# Substitutions in a minibinder against a Hydrogenophaga NYN domain protein

The starting design is a helical minibinder of 65 residues, modelled against an NYN domain-containing protein from an unclassified Hydrogenophaga.

Target sequence: MPKLAHKQQKLAVLIDAENVRHLNLRAILQRAACYGTLLVKRAYADWSLAKMRDYRNVLYENAIEAMQVVSYAKGKNAADIALCLNAMDLVHTGHFDGVCLVSSDSDLTHLALRLRQEGVRVYGFGERQTPRGFVMACSSFIYTDGLGLAKRSHGSA

Starting binder: MRLSRAERRRRRLRRTARFILFLIARALGIGPDFDPERFRRNPRVRAFLRFLSPELRREFLRLVR

Folding the sequences together gives this model.
Amino acid sequence: MPKLAHKQQKLAVLIDAENVRHLNLRAILQRAACYGTLLVKRAYADWSLAKMRDYRNVLYENAIEAMQVVSYAKGKNAADIALCLNAMDLVHTGHFDGVCLVSSDSDLTHLALRLRQEGVRVYGFGERQTPRGFVMACSSFIYTDGLGLAKRSHGSA
Amino acid sequence: MRLSRAERRRRRLRRTARFILFLIARALGIGPDFDPERFRRNPRVRAFLRFLSPELRREFLRLVR
């Protein structure tokens, strides 16, 4: 829940789509919007892979820009590296007060620490298995387990 | 914070380029004693540069001369 004074924050949402469930994305974006205005929404993956099919629909529905990852990078780092490079480029525009990093990958720990050194707030989103280092590197961390399947409580009795 | 806006931006640009170099080198398994010419000609390095604005790309290339 953002404080009253922080509703005007300008945010970028950067999603490592290869390790984030597509079912969580709408709920993640809704939660991120509580921290400010989402000026940029980008998802990084090799979108040519059959396993990313369900993701493409969610991207269209939520106006998320699909960033094609170059296959020349090392495996675990392809989407992560592209995400990190774009994050640092965005920070230089001076248009963003914060960045939402959506991933459970510990490699984003270095990025989170670096962004905070630049005075940018870092809102992390990931599942319960997220390495502690990344969780601790974020300004705030939101666990996404079940978030995309959240049910309204009206059915609880 | 008495630094001019342009000077702050220039300092951040250089620090950012150094961090990008660290990220790319680490991803490609390239050690700290890399040959700058071989590094910047590497097709995989060039592919990653596509994610950078021209300003950052130029600063990155200055670092690997």

The binder's first helix lies along the target's helical I81, L85, M88 and H92, reaching target H110, R114 and E118. Its third helix, the following loop and the fourth helix cover a neighboring surface, from target M67 and Y72 to D89.

All structures and outcomes here come from computer prediction, and none is measured. Each step alters the parent sequence, meaning the best design so far.

## R9K and R44F

Can the R9K and R44F variant out-bind the parent sequence in the prediction? No, it falls short. In the parent, R9 in the first helix hydrogen-bonds to the backbone of target H92, and R44 in the third rests against target Y72. Lysine shortens one side chain and phenylalanine removes the other's charge, but the variant has no reliable placement to show which matters.

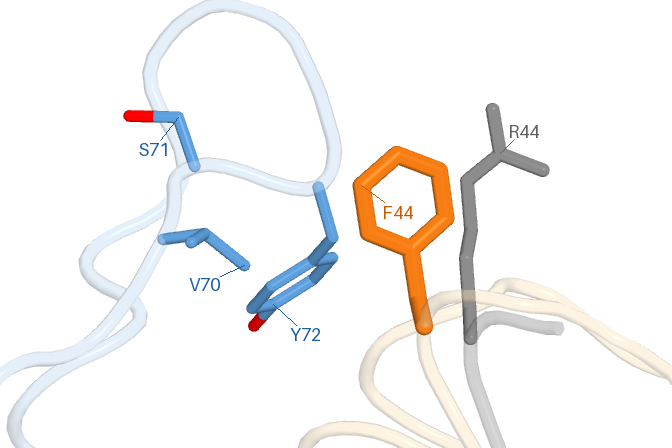
R44F near target V70 and Y72, with the old side chain gray, the new one orange and target residues blue. Each close-up shows one of several predicted models, with close polar atoms joined by dashes; some don't hold up in repeat predictions, and the text doesn't count them.

## L28I and L56R

Do L28I and L56R sacrifice predicted binding strength? Yes, a great deal. L28 in the first helix only grazes target Y72, while L56 in the fourth lies against target D89. Arginine might seem a natural partner for that aspartate, yet no convincing complex emerges, and neither substitution can be blamed alone.

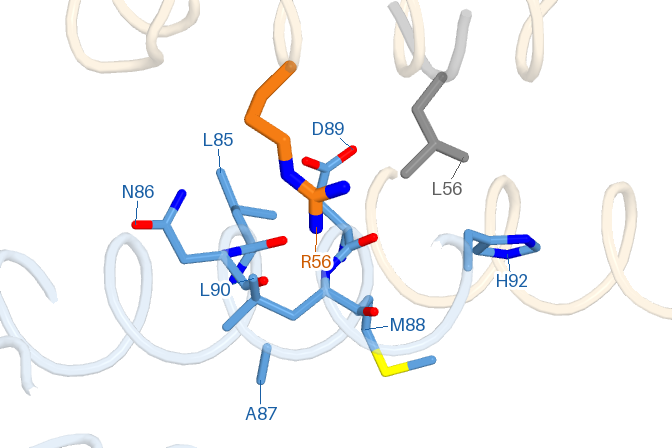
L56R near target L85, D89 and H92, with the variant laid onto the earlier design's pose.

## L52N

Any predicted binding penalty from L52N? Yes, a large one. This loop leucine sits against target L85, and with asparagine the binder's placement becomes uncertain. A polar amide is probably a poor cover for that hydrophobic side chain.

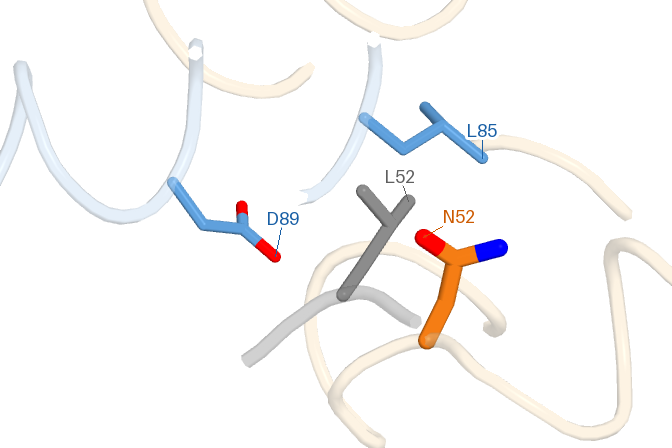
L52N beside target L85 and D89.

## T16D and F48V

True or false: T16D with F48V is expected to cost the binder some binding. True, predicted binding is lost. T16 in the first helix touches target M88 and hydrogen-bonds to target H92, while F48 in the third covers target I81 and L85. The variant has no dependable pose. Either a charge beside methionine or valine's short reach could be responsible.

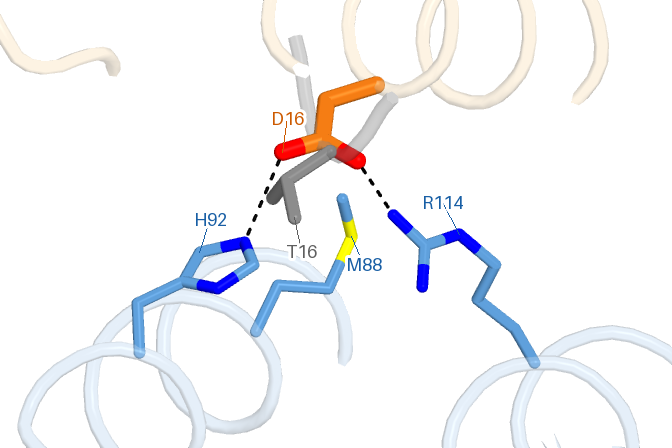
T16D near target M88, H92 and R114.

## R11E

Does R11E leave predicted binding unchanged? Yes, essentially. Neither residue at this first-helix position keeps a steady hold on the target, which may be why reversing the charge is tolerated. Binder R9 loses its hydrogen bond to target H92 without evident cost.

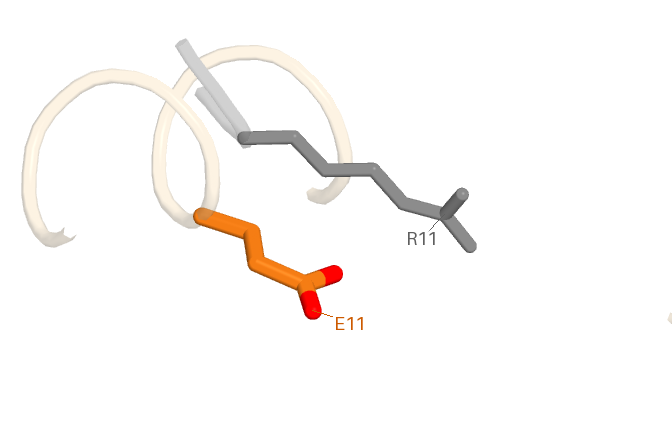
R11E, with no target residue close enough to be drawn.

## A47V

Does the A47V variant gain or lose predicted affinity? Neither; it stays about level. The third-helix alanine touches target V70, whereas valine finds no lasting partner, suggesting that this contact contributes little.

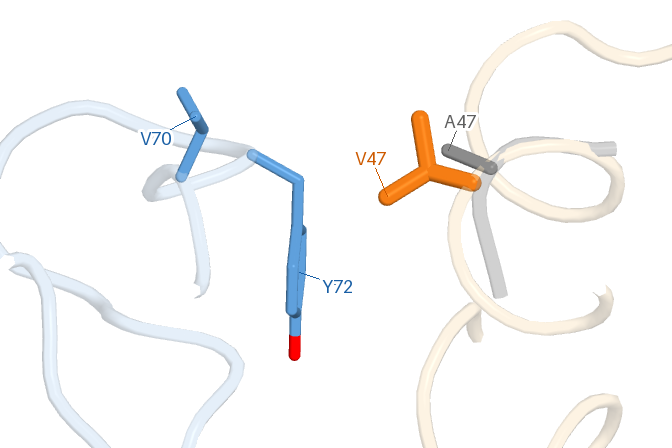
A47V near target V70 and Y72.

## T16W

Is the T16W variant predicted to out-bind the parent sequence? No, it is weaker. Threonine fits against target M88 and H92, while the tryptophan variant cannot be placed with confidence. The large ring is probably too bulky for that space.

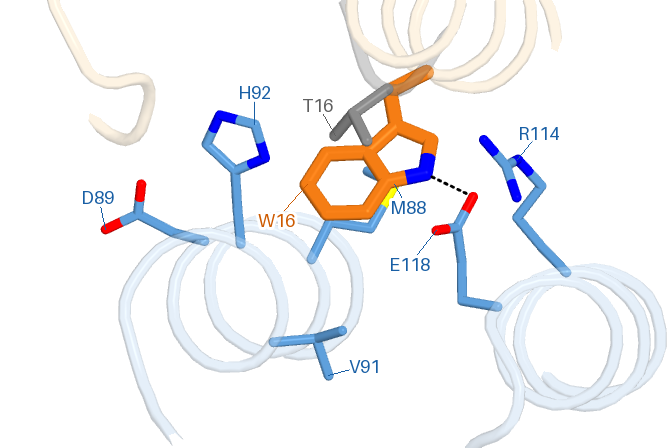
T16W among target M88, V91, H92 and R114.

## F48M and L52F

Do F48M and L52F sacrifice modelled binding strength? Yes, strength falls. Both original residues meet target L85, and F48 also reaches target I81. The replacements remain hydrophobic, yet the pose becomes uncertain, so side-chain shape probably matters at one or both positions.

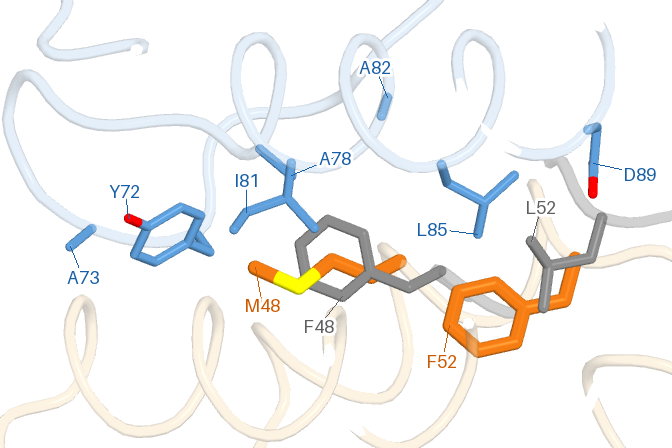
F48M and L52F around target I81, A82, L85 and D89.

## T16I and A27V

Any computed binding penalty from T16I with A27V? Yes, there is a penalty. Isoleucine still touches target M88 and H92 but cannot make threonine's hydrogen bond, and binder R9 also loses its bond to that histidine's backbone. Further along the first helix, V27 keeps alanine's contact with target I81 and adds target Y72. Lost polar contacts or added bulk could explain the decline.

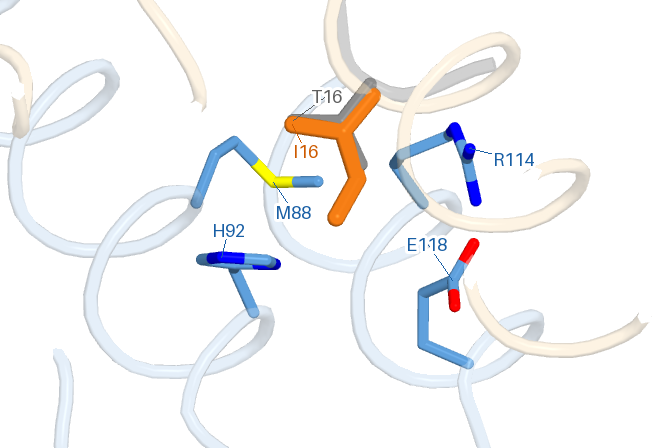
T16I near target M88 and H92.

## F22I and R50Y

True or false: F22I with R50Y would cost some predicted binding. True, the prediction weakens. F22 in the first helix leans on target H110, while R50 in the third just brushes target V70. Losing the ring against histidine is a plausible cause, but the substitutions come together and yield no trustworthy pose.

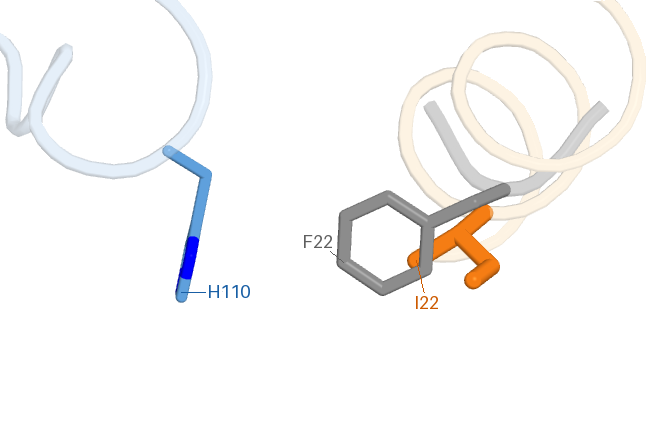
F22I beside target H110.

## F48L

Does F48L leave modelled binding unchanged? No, it goes up. Phenylalanine touches target I81 and L85, whereas leucine keeps only I81, and binder R9's hydrogen bond disappears too. These contacts do not explain the gain, though a smaller hydrophobic side chain may let the third helix settle more comfortably. F48L joins the parent sequence.

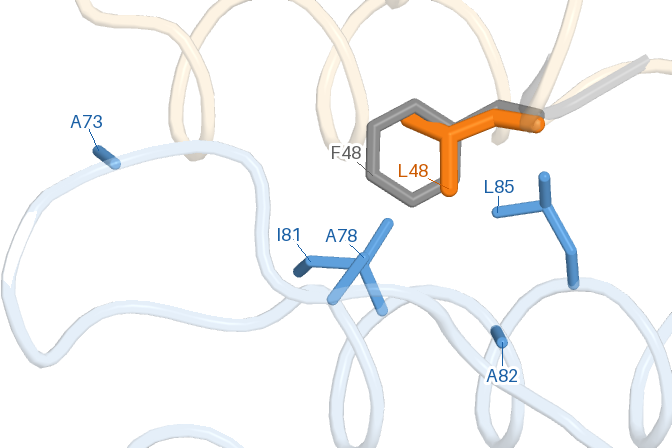
F48L near target I81, A82 and L85.

## A47S and L52I

Does the variant with A47S and L52I gain or lose predicted affinity? It gains. In the current parent A47 has no steady partner, and serine only skims target V70. Isoleucine at 52 keeps leucine's contact with target L85 and adds target D89. Its branched shape may fit the loop better, although neither substitution is tested alone. Both are carried forward.

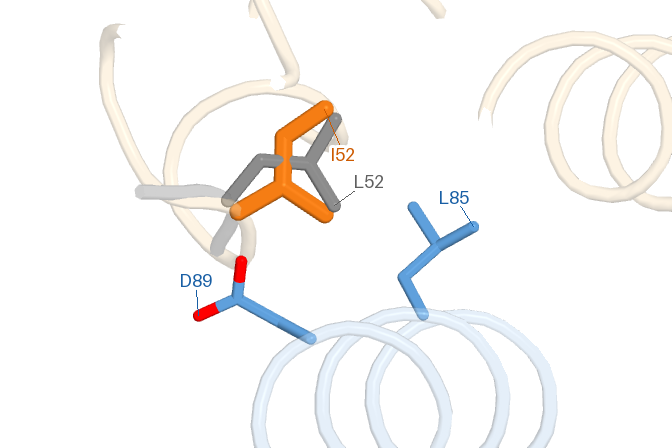
L52I beside target L85 and D89.

## R12K and F22I

Can the R12K and F22I variant out-bind the parent sequence in the model? No, it falls behind. K12 in the first helix preserves arginine's contact with target H92 and forms a salt bridge with target E118, but I22 loses touch with target H110. Both variants containing F22I fare worse, which points toward the missing ring without isolating it.

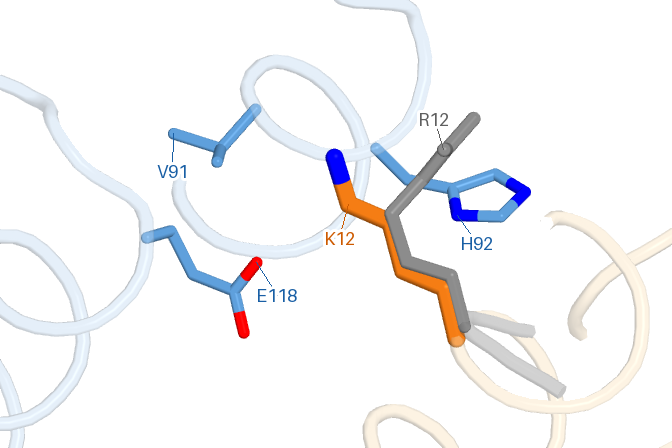
R12K near target V91, H92 and E118.

## R26K and F51N

Do R26K and F51N sacrifice expected binding strength? Yes, heavily. In the first helix, R26's salt bridge with target D107 gives way to a faint touch on target H110. In the third, F51 nestles among target Y44, M67, V69 and A82. Asparagine loses that packing and keeps only the backbone hydrogen bond to target N86. Either loss could contribute.

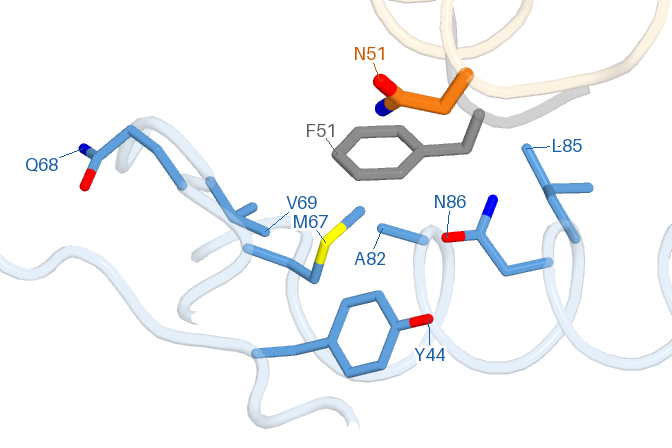
F51N among target Y44, M67, V69, A82 and N86.

## F51L

Any predicted binding penalty from F51L? Yes, a severe one. Leucine retains target A82 and the backbone bond to target N86, but no longer reaches target Y44, M67 or V69. Hydrophobicity alone seems insufficient where the broad ring spans a pocket, which could also account for much of the previous step's loss.

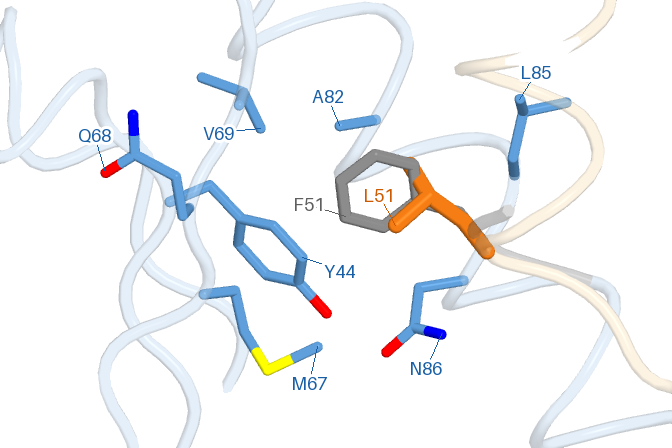
F51L among target Y44, M67, V69 and A82.

## F19Y and L56H

True or false: F19Y with L56H would cost the binder some modelled binding. True, and the predicted loss is large. F19 in the first helix sits among target M88, H110, L111 and R114. Tyrosine hydrogen-bonds to the backbone of L111 but gives up packing against it and H110.

Binder H56 keeps leucine's contact with target D89, adds a hydrogen bond there and touches target H92, while binder L13 loses that histidine. The new bonds may not repay the cost of burying polar groups, though the two effects cannot be separated.

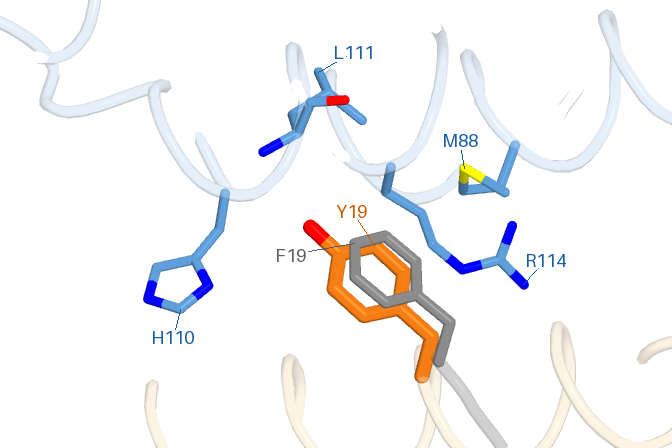
F19Y among target M88, H110, L111 and R114.

## R44N

Does R44N leave expected binding unchanged? Yes, more or less. Asparagine rests against target Y72 as arginine does and adds a hydrogen bond to its backbone. The positive charge appears dispensable, but the new bond brings no clear benefit, and the parent keeps R44.

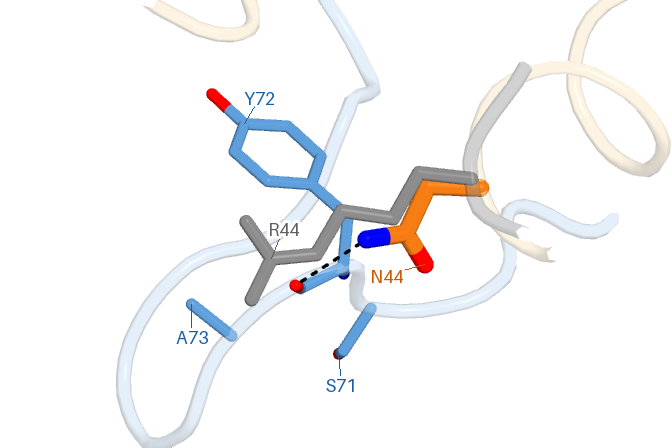
R44N beside target S71, Y72 and A73.

## I20A

Does the I20A variant gain or lose computed affinity? It loses affinity in the model. Isoleucine in the first helix presses against target L85, which alanine scarcely reaches. The shorter side chain probably leaves a gap in the hydrophobic center of the interface.

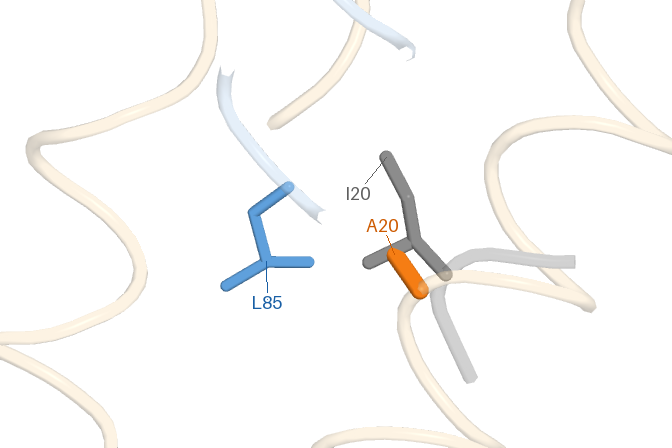
I20A beside target L85.

## I24V and L28F

Is the I24V and L28F variant predicted to out-bind the parent sequence? Yes, it is. In the first helix, V24 keeps isoleucine's contact with target L85, while neither leucine nor phenylalanine at 28 holds the target steadily. The contacts leave the gain unexplained, although packing within the binder may improve. Both substitutions are kept.

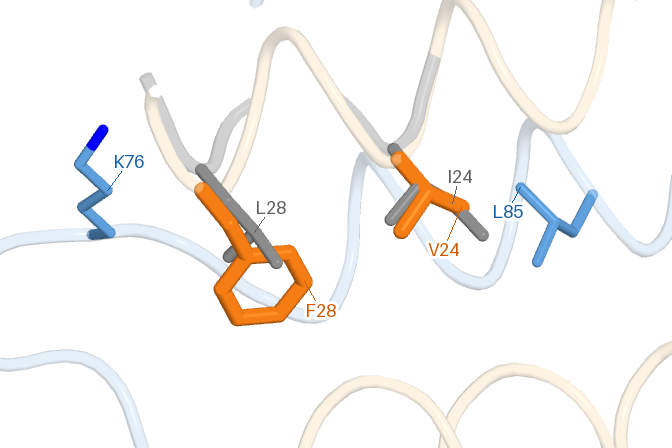
I24V and L28F, with target K76 and L85.

## What the predictions favor against this target

The best design combines I24V, L28F, A47S, F48L and L52I. It has a confidently modelled interface and is predicted to bind far better than the starting design.

Final binder: MRLSRAERRRRRLRRTARFILFLVARAFGIGPDFDPERFRRNPRVRSLLRFISPELRREFLRLVR

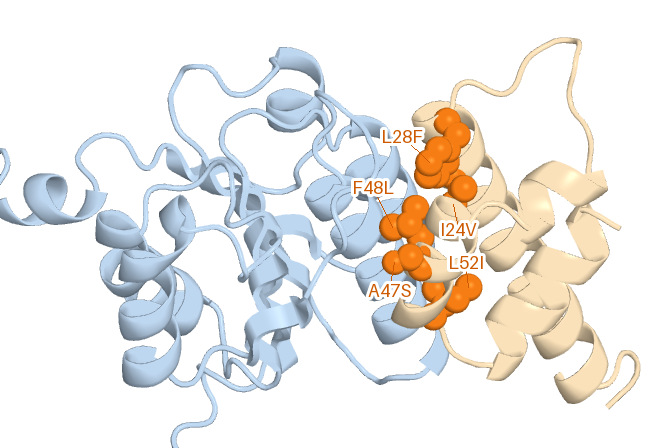
The whole final complex, with the target pale blue, the binder pale orange and side chains that differ from the start as orange spheres.

The predictions favor closely fitted hydrophobic side chains around target I81, A82 and L85. Binder I20, L23, V24 and I52 cover L85, and leucine suits position 48 better than phenylalanine. Binder F51 is the clearest case for an aromatic ring, reaching target Y44 and M67. F19 and F22 also look worth keeping against target H110 and its neighbors, although that evidence comes from paired substitutions.

Around this core, the favored design keeps a small threonine at 16 against target M88 and leucine at 56 against target D89 and H92. Binder R12 pairs with target E118, and binder S53 hydrogen-bonds to target D89. Binder positions 11, 44 and 47 appear more forgiving.

The predictions argue against shrinking binder residues 20 or 51, putting a bulky ring at 16 or making 52 polar. They also caution against trading hydrophobic fit for extra hydrogen bonds.